User: The target is a GATA-type domain-containing protein from Acidobacteriota, possibly just one domain of it, and the binder is a nanobody.

Target sequence: MAKSYYVGMELEAPCGRCKGETRHRIHTITDGTPERLICNSCGSVHKFRPERPAKPEAAPRAPRMATQAAPKPTASPSRFQELMIAEQAGAKAQPYSAAQRWDEGMWMDHPSFGLGRVQRRASRKVEVLFREGLKTLISA

Starting nanobody: QLQLVESGGGLVQAGGSLRLSCTASGSADRFGWFRQGPGKEREFVAVILKKGGSEYYVDSVKGRFTISRDNAKNTLYLQMNSLKSEDTAVYYCAAFDNGKELRQYWGKGTRVTVSS

Predicted structure:
């Protein structure tokens, strides 16, 4: 009604799996209204619900549970973004495969993490910069 | 052989909106929009990945442009809002297929002119 929706549009919405608001994109639209969204953080698909102010939890992150199992979201997106643009990653990326050799400066299209740039290689592992941060992957 | 045909370009006043479309003759692993302004080199605007549907944008259009794809129609869209004179360019649709080797396909472009 007030806003036109279309497939692929990004918006902030609550994600029940991430327990908070994350960026989503519209996955399907029926009769001009979004039907399902995909969370960009965890990949979950959920029904669109324009929402009320959930107040879930301020649940303290206090205990810091622990150490990180998953280094989360603190990525440094400005470096990723700068490289992606300067090196035209959208045109150059190749599909990730552990059977392929990956060297510094190459761009990959990873099925889970999206576009990533190889920052360095050590033996058969590479450190790859994705929008969410660095990850270590296998290389030939 | 993948063919791409853009449409939807035109003249629009600053602050306005325009939606570009690109119809593809088949599927591809990644679709994107690029543009070439007067006297400039072609630059990346946005790309959407088939797997996961992740979208990436150049900084100057983030928050204003949205790329999307309708797989049933083999059509890629670029919704452009809050247009500025700097967005004046020929916009090209591109597709990237990761079959045996990376293949790139480009449309002929559609012109967008933003007047102040």
């Amino acid at each position: 009604m007030a806003k036109s929706y279309y497939v692929g549009m990004e918006l902030e919405a609550p994600c029940g799996r991430c327990k908070g608001e994350t960026r989503h994109r519209i996955h399907t639209i029926t009769d001009g209204t979004p039907e399902r969204l995909i969370c960009n953080s965890c990949g979950s698909v959920h029904k669109f619900r324009p929402e009320r102010p959930a107040k879930p939890e301020a649940a303290p992150r206090a205990p810091r549970m622990a150490t990180q199992a998953a280094p989360k979201p603190t990525a440094s997106p400005s470096r990723f973004q700068e490289l992606m643009i300067a090196e035209q990653a959208g045109a150059k990326a190749q599909p990730y495969s552990a059977a392929q050799r990956w060297d510094e400066g190459m761009w990959m299209d990873h099925p889970s993490f999206g576009l990533g740039r190889v920052q360095r290689r050590a033996s058969r592992k590479v450190e790859v910069l994705f929008r969410e941060g660095l990850k270590t992957l296998i290389s030939a | 052989q993948l063919q791409l045909v853009e449409s939807g370009g035109g003249l629009v006043q600053a602050g306005g909106s325009l939606r570009l479309s690109c119809t593809a003759s088949g599927s591809a692993d990644r679709f994107g929009w690029f543009r070439q302004g007067p006297g400039k080199e072609r630059e990346f605007v946005a790309v959407i990945l088939k797997k996961g549907g992740s979208e990436y944008y150049v900084d100057s259009v983030k928050g204003r442009f949205t790329i999307s794809r309708d797989n049933a129609k083999n059509t890629l869209y670029l919704q452009m809002n809050s247009l500025k004179s700097e967005d004046t360019a020929v916009y090209y649709c591109a597709a990237f297929d990761n079959g045996k080797e990376l293949r790139q396909y480009w449309g002929k472009g559609t012109r967008v002119t933003v007047s102040s």

Where is the binding site?

Model: It spans the target's largely helical stretch from Phe80 to Lys92, the following loop through Pro95, the strand and loop residues from Asp109 to Leu115, and the loop around Arg131. All structures and binding effects here are computed predictions, not experimental measurements. Numbering runs sequentially along each chain, without an antibody scheme. Each mutant is made from the best nanobody so far, the reference, and compared with it.

User: Is the mutant with Arg30 to Tyr and Phe96 to Tyr a poorer binder than the starting design?

Model: Yes, it is predicted to be far poorer. Arg30 forms a salt bridge with target Asp109 and hydrogen bonds to the backbone of target Gly90 and Ala93, while Phe96 rests against target Gly90 and Ala91. Tyrosine cannot replace the arginine's charge, a plausible cause, but the mutant has no reliable pose and the two mutations are not separated.

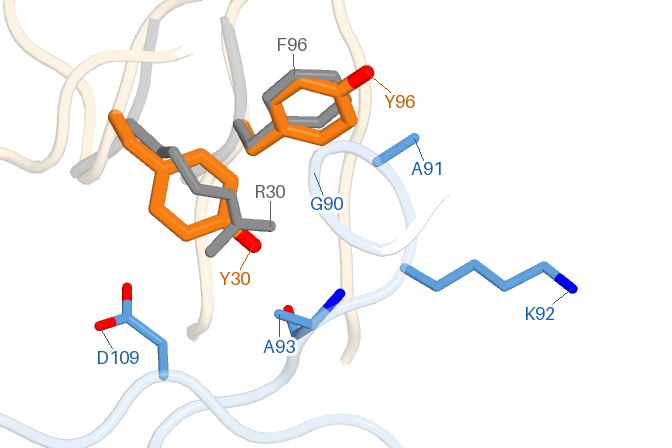
Arg30 to Tyr and Phe96 to Tyr near target Gly90, Ala91 and Asp109, with old side chains gray, new ones orange and target residues blue. The close-ups each come from a single predicted structure, whose polar contacts are dashed; the text follows the consensus of the predictions, so the two can differ.

User: Is binding preserved, improved or reduced following Gly53 to Ser and Leu102 to Asn?

Model: Greatly improved in the prediction, and this mutant becomes the reference. Leu102 lies against target Lys92, whereas Asn102 has no persistent contact, and neither does position 53 before or after. The contacts do not explain the gain.

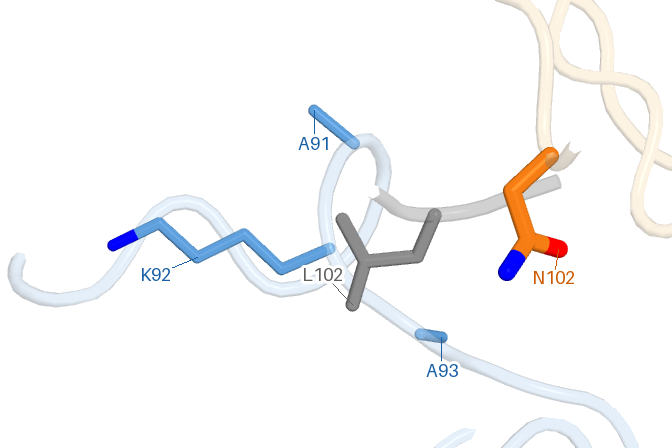
Leu102 to Asn beside target Ala91, Lys92 and Ala93.

User: Are Arg30 to Trp and Ser54 to Arg bad news for binding?

Model: Yes, very bad news, as modelled. Ser54 only grazes target Arg131, and an arginine there could bring like charges together. Tryptophan at 30 also gives up the salt bridge to target Asp109. Either could matter, but the mutant's placement is too uncertain to tell.

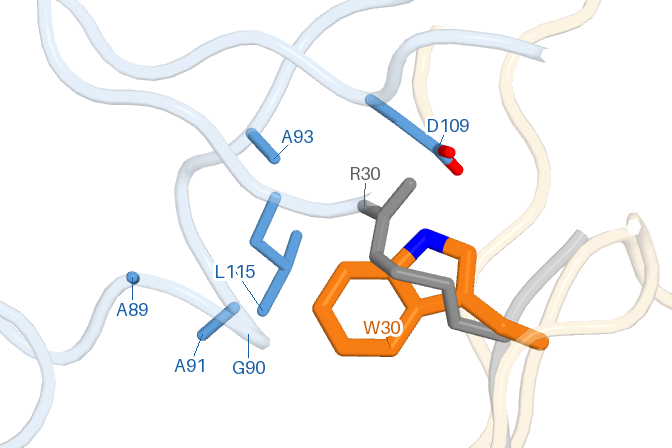
Arg30 to Trp near target Gly90, Ala93 and Asp109.

User: What would you expect Tyr56 to Met and Gln104 to Leu to do to binding strength?

Model: Probably weaken it sharply, with no dependable pose predicted. Tyr56 nestles among target Phe80, Met84, Leu115 and Arg131 and hydrogen bonds to the Leu115 backbone. Methionine is hydrophobic but has neither ring nor hydroxyl. Gln104 only brushes target Ala91 in this reference, so the tyrosine seems the greater loss.

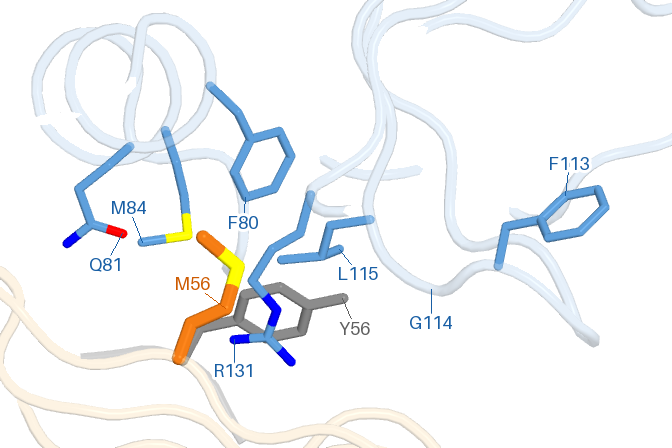
Tyr56 to Met among target Phe80, Met84, Leu115 and Arg131.

User: Do Asn98 to Tyr and Gln104 to Asp undermine what the reference does well?

Model: Yes, they are predicted to undermine it severely. Asn98 sits against target Pro95, where a large ring may not fit, and Asp104 would put a negative charge near the backbone of target Ala91. Both are inferences, since the new contacts cannot be assigned.

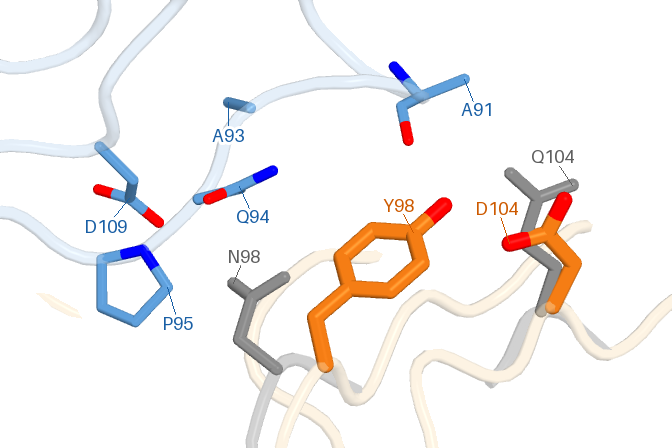
Asn98 to Tyr and Gln104 to Asp near target Ala91, Gln94 and Pro95.

User: Is the mutant with Lys51 to Val and Asn98 to Tyr a poorer binder than the reference?

Model: Yes, a much poorer one by prediction, again without a settled pose. Lys51 leans on target Pro111, which the shorter valine might not reach. Tyr98 now appears in two large losses, suggesting limited room by target Pro95, though it is not tested alone.

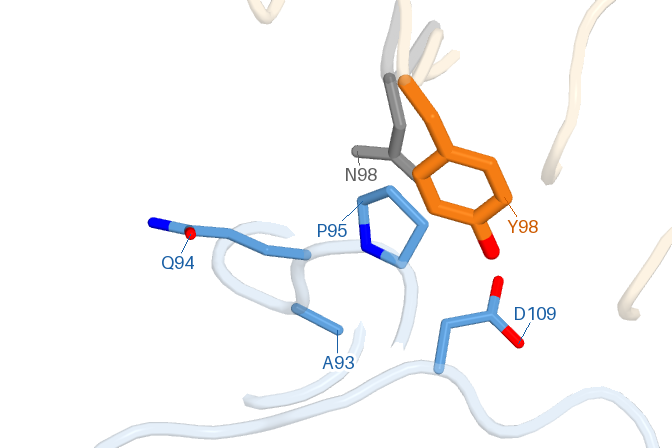
Asn98 to Tyr near target Gln94, Pro95 and Asp109.

User: Is binding preserved, improved or reduced following Lys51 to Arg and Glu101 to Pro?

Model: Predicted binding improves, and both mutations join the reference. Arg51 touches target Pro111 more lightly than the lysine does, and position 101 has no steady contact either way. However, the nanobody's Asn102 gains hydrogen bonds to the backbone of target Lys92 and Ala93. Proline restricts the backbone and may hold its neighbour in place, though neither mutation can be credited alone.

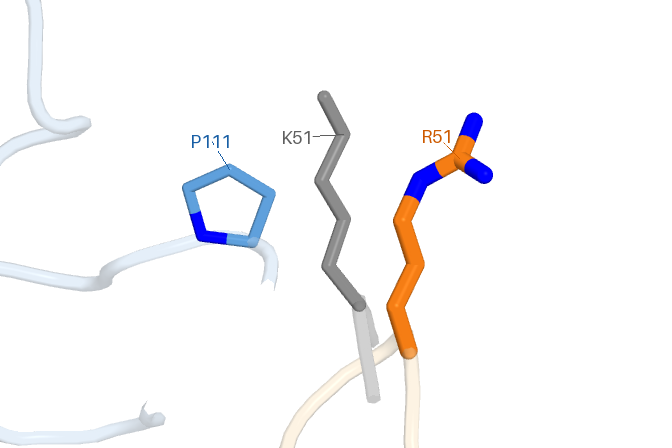
Lys51 to Arg beside target Pro111.

User: Are Val47 to Tyr and Phe96 to Tyr bad news for binding?

Model: No, the prediction is good news, and this becomes the reference. Val47 scarcely reaches target Gly90 and Leu115, whereas Tyr47 lies against target Met84, Ala89 and Gly90 and hydrogen bonds to the Gly90 backbone. Position 96 goes from covering target Ala91 to covering Gly90 too. Such small residues leave backbone accessible, which plausibly suits flat rings and a hydroxyl. Tyr96 being acceptable here also points to position 30 as the first mutant's problem.

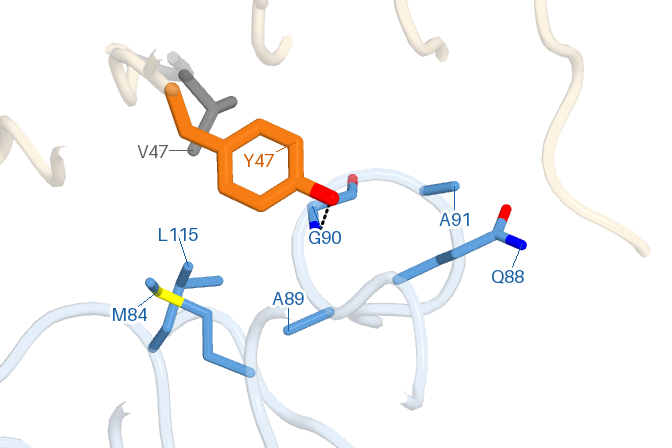
Val47 to Tyr beside target Met84, Ala89 and Gly90.

User: What would you expect Lys100 to Asp and Asn102 to Phe to do to binding?

Model: The expectation is much weaker binding, with no clear pose. Asn102 now hydrogen bonds to target Gln94 and the backbone of target Ala91, Lys92 and Ala93, and a phenylalanine side chain has no polar group to offer them. Lys100 has no lasting contact, though reversing its charge could contribute.

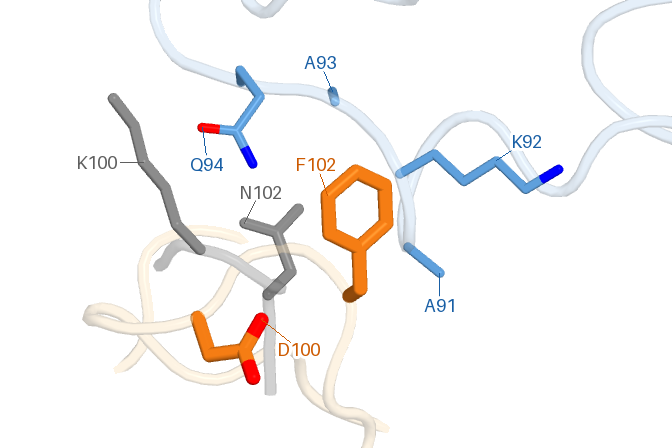
Asn102 to Phe and Lys100 to Asp, with target Ala91 through Gln94.

User: Do Leu49 to Tyr and Ser53 to Asn undermine what the reference does well?

Model: Yes, heavily, according to the prediction. Leu49 fits against target Gly114 and Leu115, while Ser53 skims target Ser112, Gly114, Arg131 and Glu132. Both replacements are larger and may crowd this surface, but there is no trustworthy pose to confirm that.

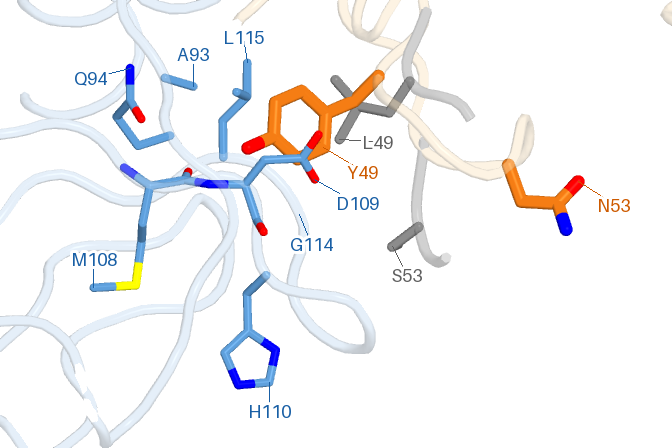
Leu49 to Tyr and Ser53 to Asn near target Asp109, Gly114 and Leu115.

User: Is the mutant with Tyr47 to Val and Asn102 to Arg a poorer binder?

Model: Yes, it is computed to be far poorer and cannot be placed reliably. Valine gives up the ring against target Met84 and the hydroxyl near target Gly90. Arginine can donate hydrogen bonds, but may be too long to meet the target backbone as Asn102 does.

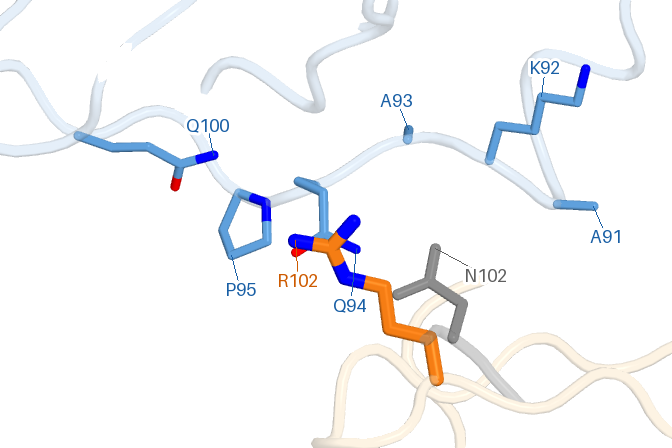
Asn102 to Arg near target Ala91 through Pro95.

User: Is binding preserved, improved or reduced following Ser53 to Gly and Tyr96 to Arg?

Model: Greatly reduced, as predicted, and the pose is uncertain. Tyr96 covers target Gly90 and Ala91, which offer no countercharge for an arginine. Ser53 makes only glancing contacts, though glycine could loosen its loop.

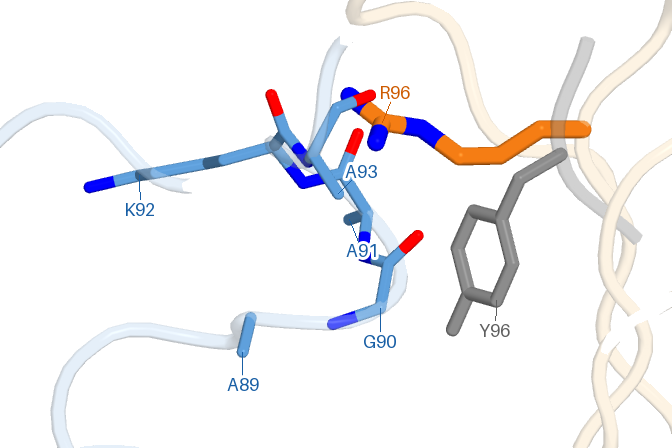
Tyr96 to Arg near target Gly90, Ala91 and Lys92.

User: Are Tyr47 to Phe and Ser53 to His bad news for binding?

Model: Yes, predicted binding is far worse, although a pose remains. Phe47 still meets target Gly90 but loses the hydrogen bond to it and the packing with target Met84 and Ala89. The nanobody's Tyr96 also loses its contact with Gly90. His53, like the serine, only brushes the target around Ser112 and Arg131. This suggests that the Tyr47 hydroxyl helps seat both rings, though the histidine may share responsibility.

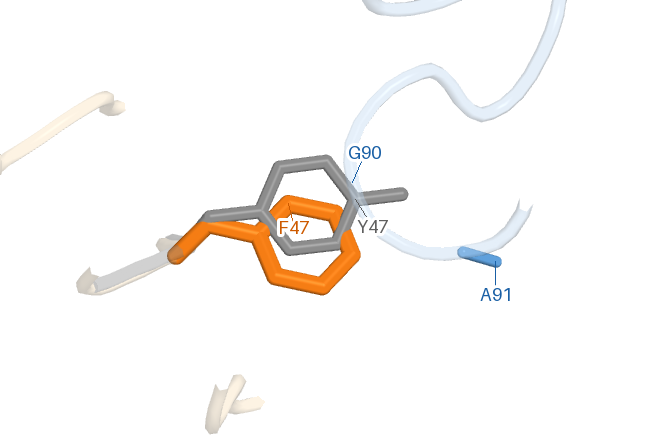
Tyr47 to Phe beside target Gly90 and Ala91.

User: What would you expect from Tyr47 to Asn and Tyr56 to Phe?

Model: Probably a large drop in binding, as the prediction has it, with no credible pose. Asparagine is polar but likely too short to replace Tyr47 against target Met84 and Gly90. Phe56 keeps a ring but has no hydroxyl for the backbone of target Leu115.

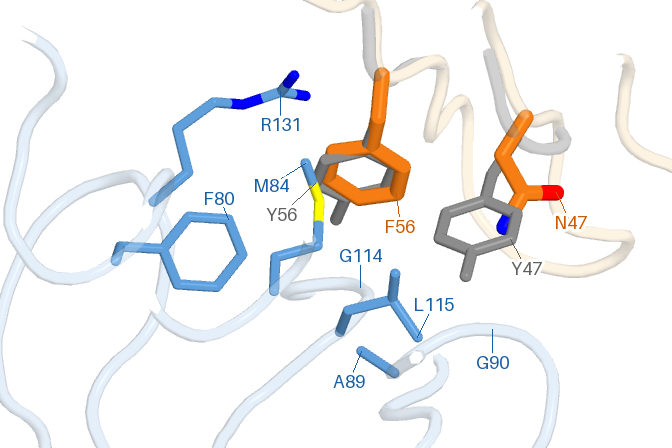
Tyr56 to Phe and Tyr47 to Asn near target Met84, Gly90 and Leu115.

User: Do Tyr47 to Val and Tyr56 to Phe undermine the reference?

Model: Yes, modelled binding falls steeply and the new contacts are unresolved. Again both tyrosine hydroxyls go, presumably taking the hydrogen bonds to target Gly90 and Leu115 with them. Because Phe56 comes with a mutation at 47 both times, its own cost is unknown.

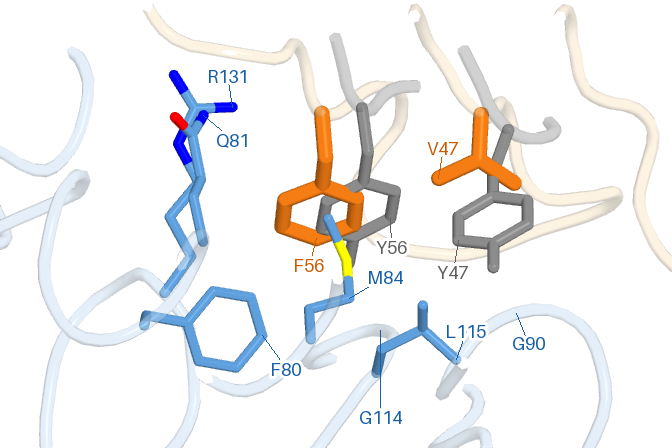
Tyr56 to Phe and Tyr47 to Val near target Phe80, Met84, Gly90 and Leu115.

User: Is the mutant with Glu55 to Trp and Gln104 to Ile a poorer binder?

Model: Yes, far poorer in the prediction, with no firm placement. Glu55 hydrogen bonds to target Arg131 through its own backbone, which tryptophan could also do, and Gln104 hardly meets target Ala91. These contacts leave the loss unexplained, although removing a negative charge near that arginine might matter.

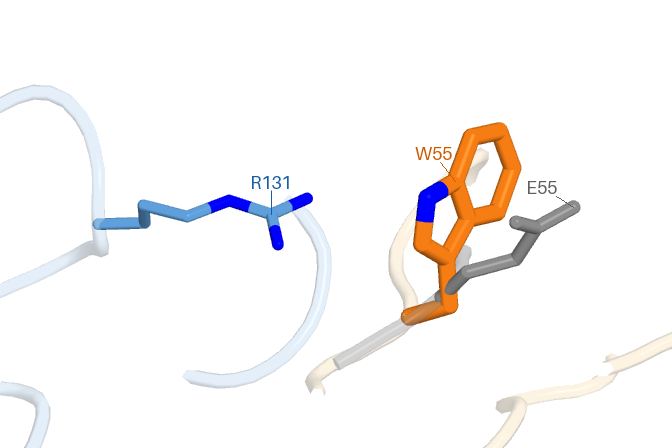
Glu55 to Trp beside target Arg131.

User: Is binding preserved, improved or reduced following Arg30 to Leu and Arg51 to Ser?

Model: It is predicted to be much reduced, and no convincing pose emerges. Arg51 has only a faint contact with target Pro111, whereas Arg30 links target Asp109, Gly90 and Ala93. Leucine, like tyrosine and tryptophan, lacks the charged group with several hydrogen bond donors. That could explain all three losses, though each includes a second mutation.

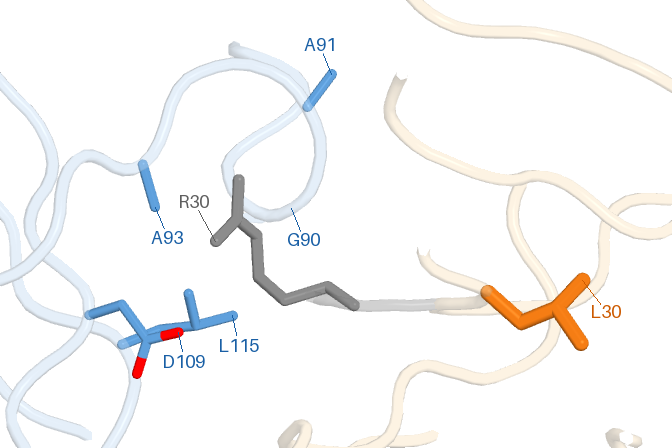
Arg30 to Leu near target Gly90, Ala93 and Asp109.

User: Are Gly52 to Glu and Tyr96 to Ile bad news for binding?

Model: Yes, predicted binding is worse, though less drastically, and the reference stands. Ile96 keeps the contacts with target Gly90 and Ala91, while Glu52 loses the glycine's light touch on target Pro111. Elsewhere in the nanobody, Arg51 gains packing and a backbone hydrogen bond at target Pro111, and Asp59 settles against target Gln81, but Tyr47 loses target Met84. The interface may shift at the expense of that packing.

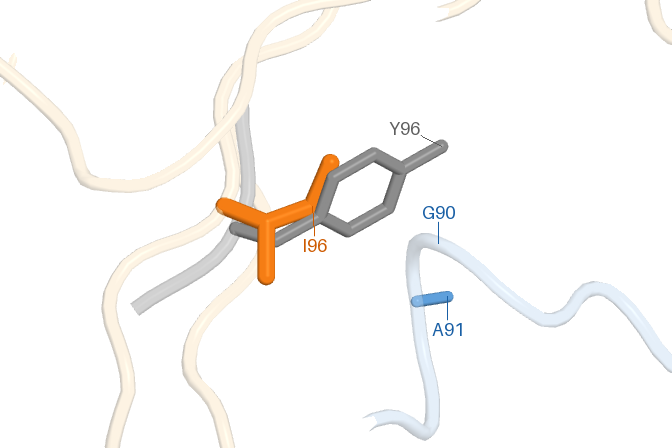
Tyr96 to Ile beside target Gly90 and Ala91.

User: Which design ranks best overall?

Model: The one carrying Val47 to Tyr, Lys51 to Arg, Gly53 to Ser, Phe96 to Tyr, Glu101 to Pro and Leu102 to Asn. It is predicted to bind far better than the start, with a confidently modelled interface.

Its sequence: QLQLVESGGGLVQAGGSLRLSCTASGSADRFGWFRQGPGKEREFVAYILKRGSSEYYVDSVKGRFTISRDNAKNTLYLQMNSLKSEDTAVYYCAAYDNGKPNRQYWGKGTRVTVSS

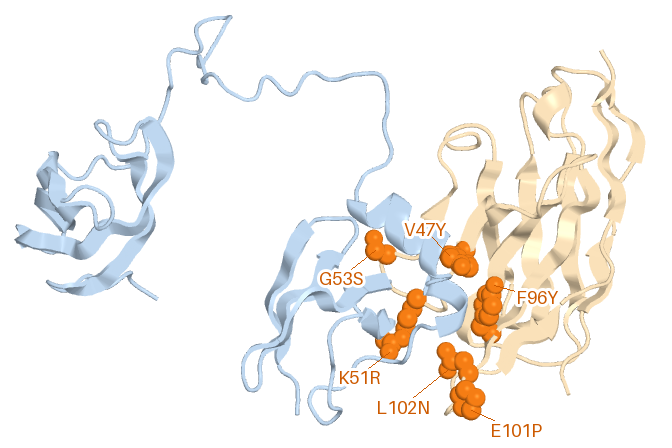
The whole final complex, with the target pale blue, the nanobody pale orange and side chains that differ from the start as orange spheres.

User: What does this target want from a binder?

Model: The predictions favor side chains that hydrogen bond to its accessible backbone. On the nanobody, that means arginine at 30, which also pairs with target Asp109; tyrosines at 47 and 56, which pack around target Met84 and bond to target Gly90 and Leu115 respectively; and a compact asparagine at 102 along target Ala91 to Gln94, perhaps steadied by proline at 101.

In support, they favor an aromatic ring at 96 over target Gly90 and Ala91, leucine at 49 against target Gly114 and Leu115, and asparagine at 98 by target Pro95. The nanobody's Phe44 covers target Met84 and Ile85, its Glu55 holds target Arg131, and its Tyr57 and Asp59 hold target Gln81.

They disfavor removing the charge at 30, stripping the hydroxyls at 47 and 56, placing arginine at 96, and adding bulk at 49, 55, 98 or 102. Since every mutant changes two residues, these preferences remain inferences from pairs.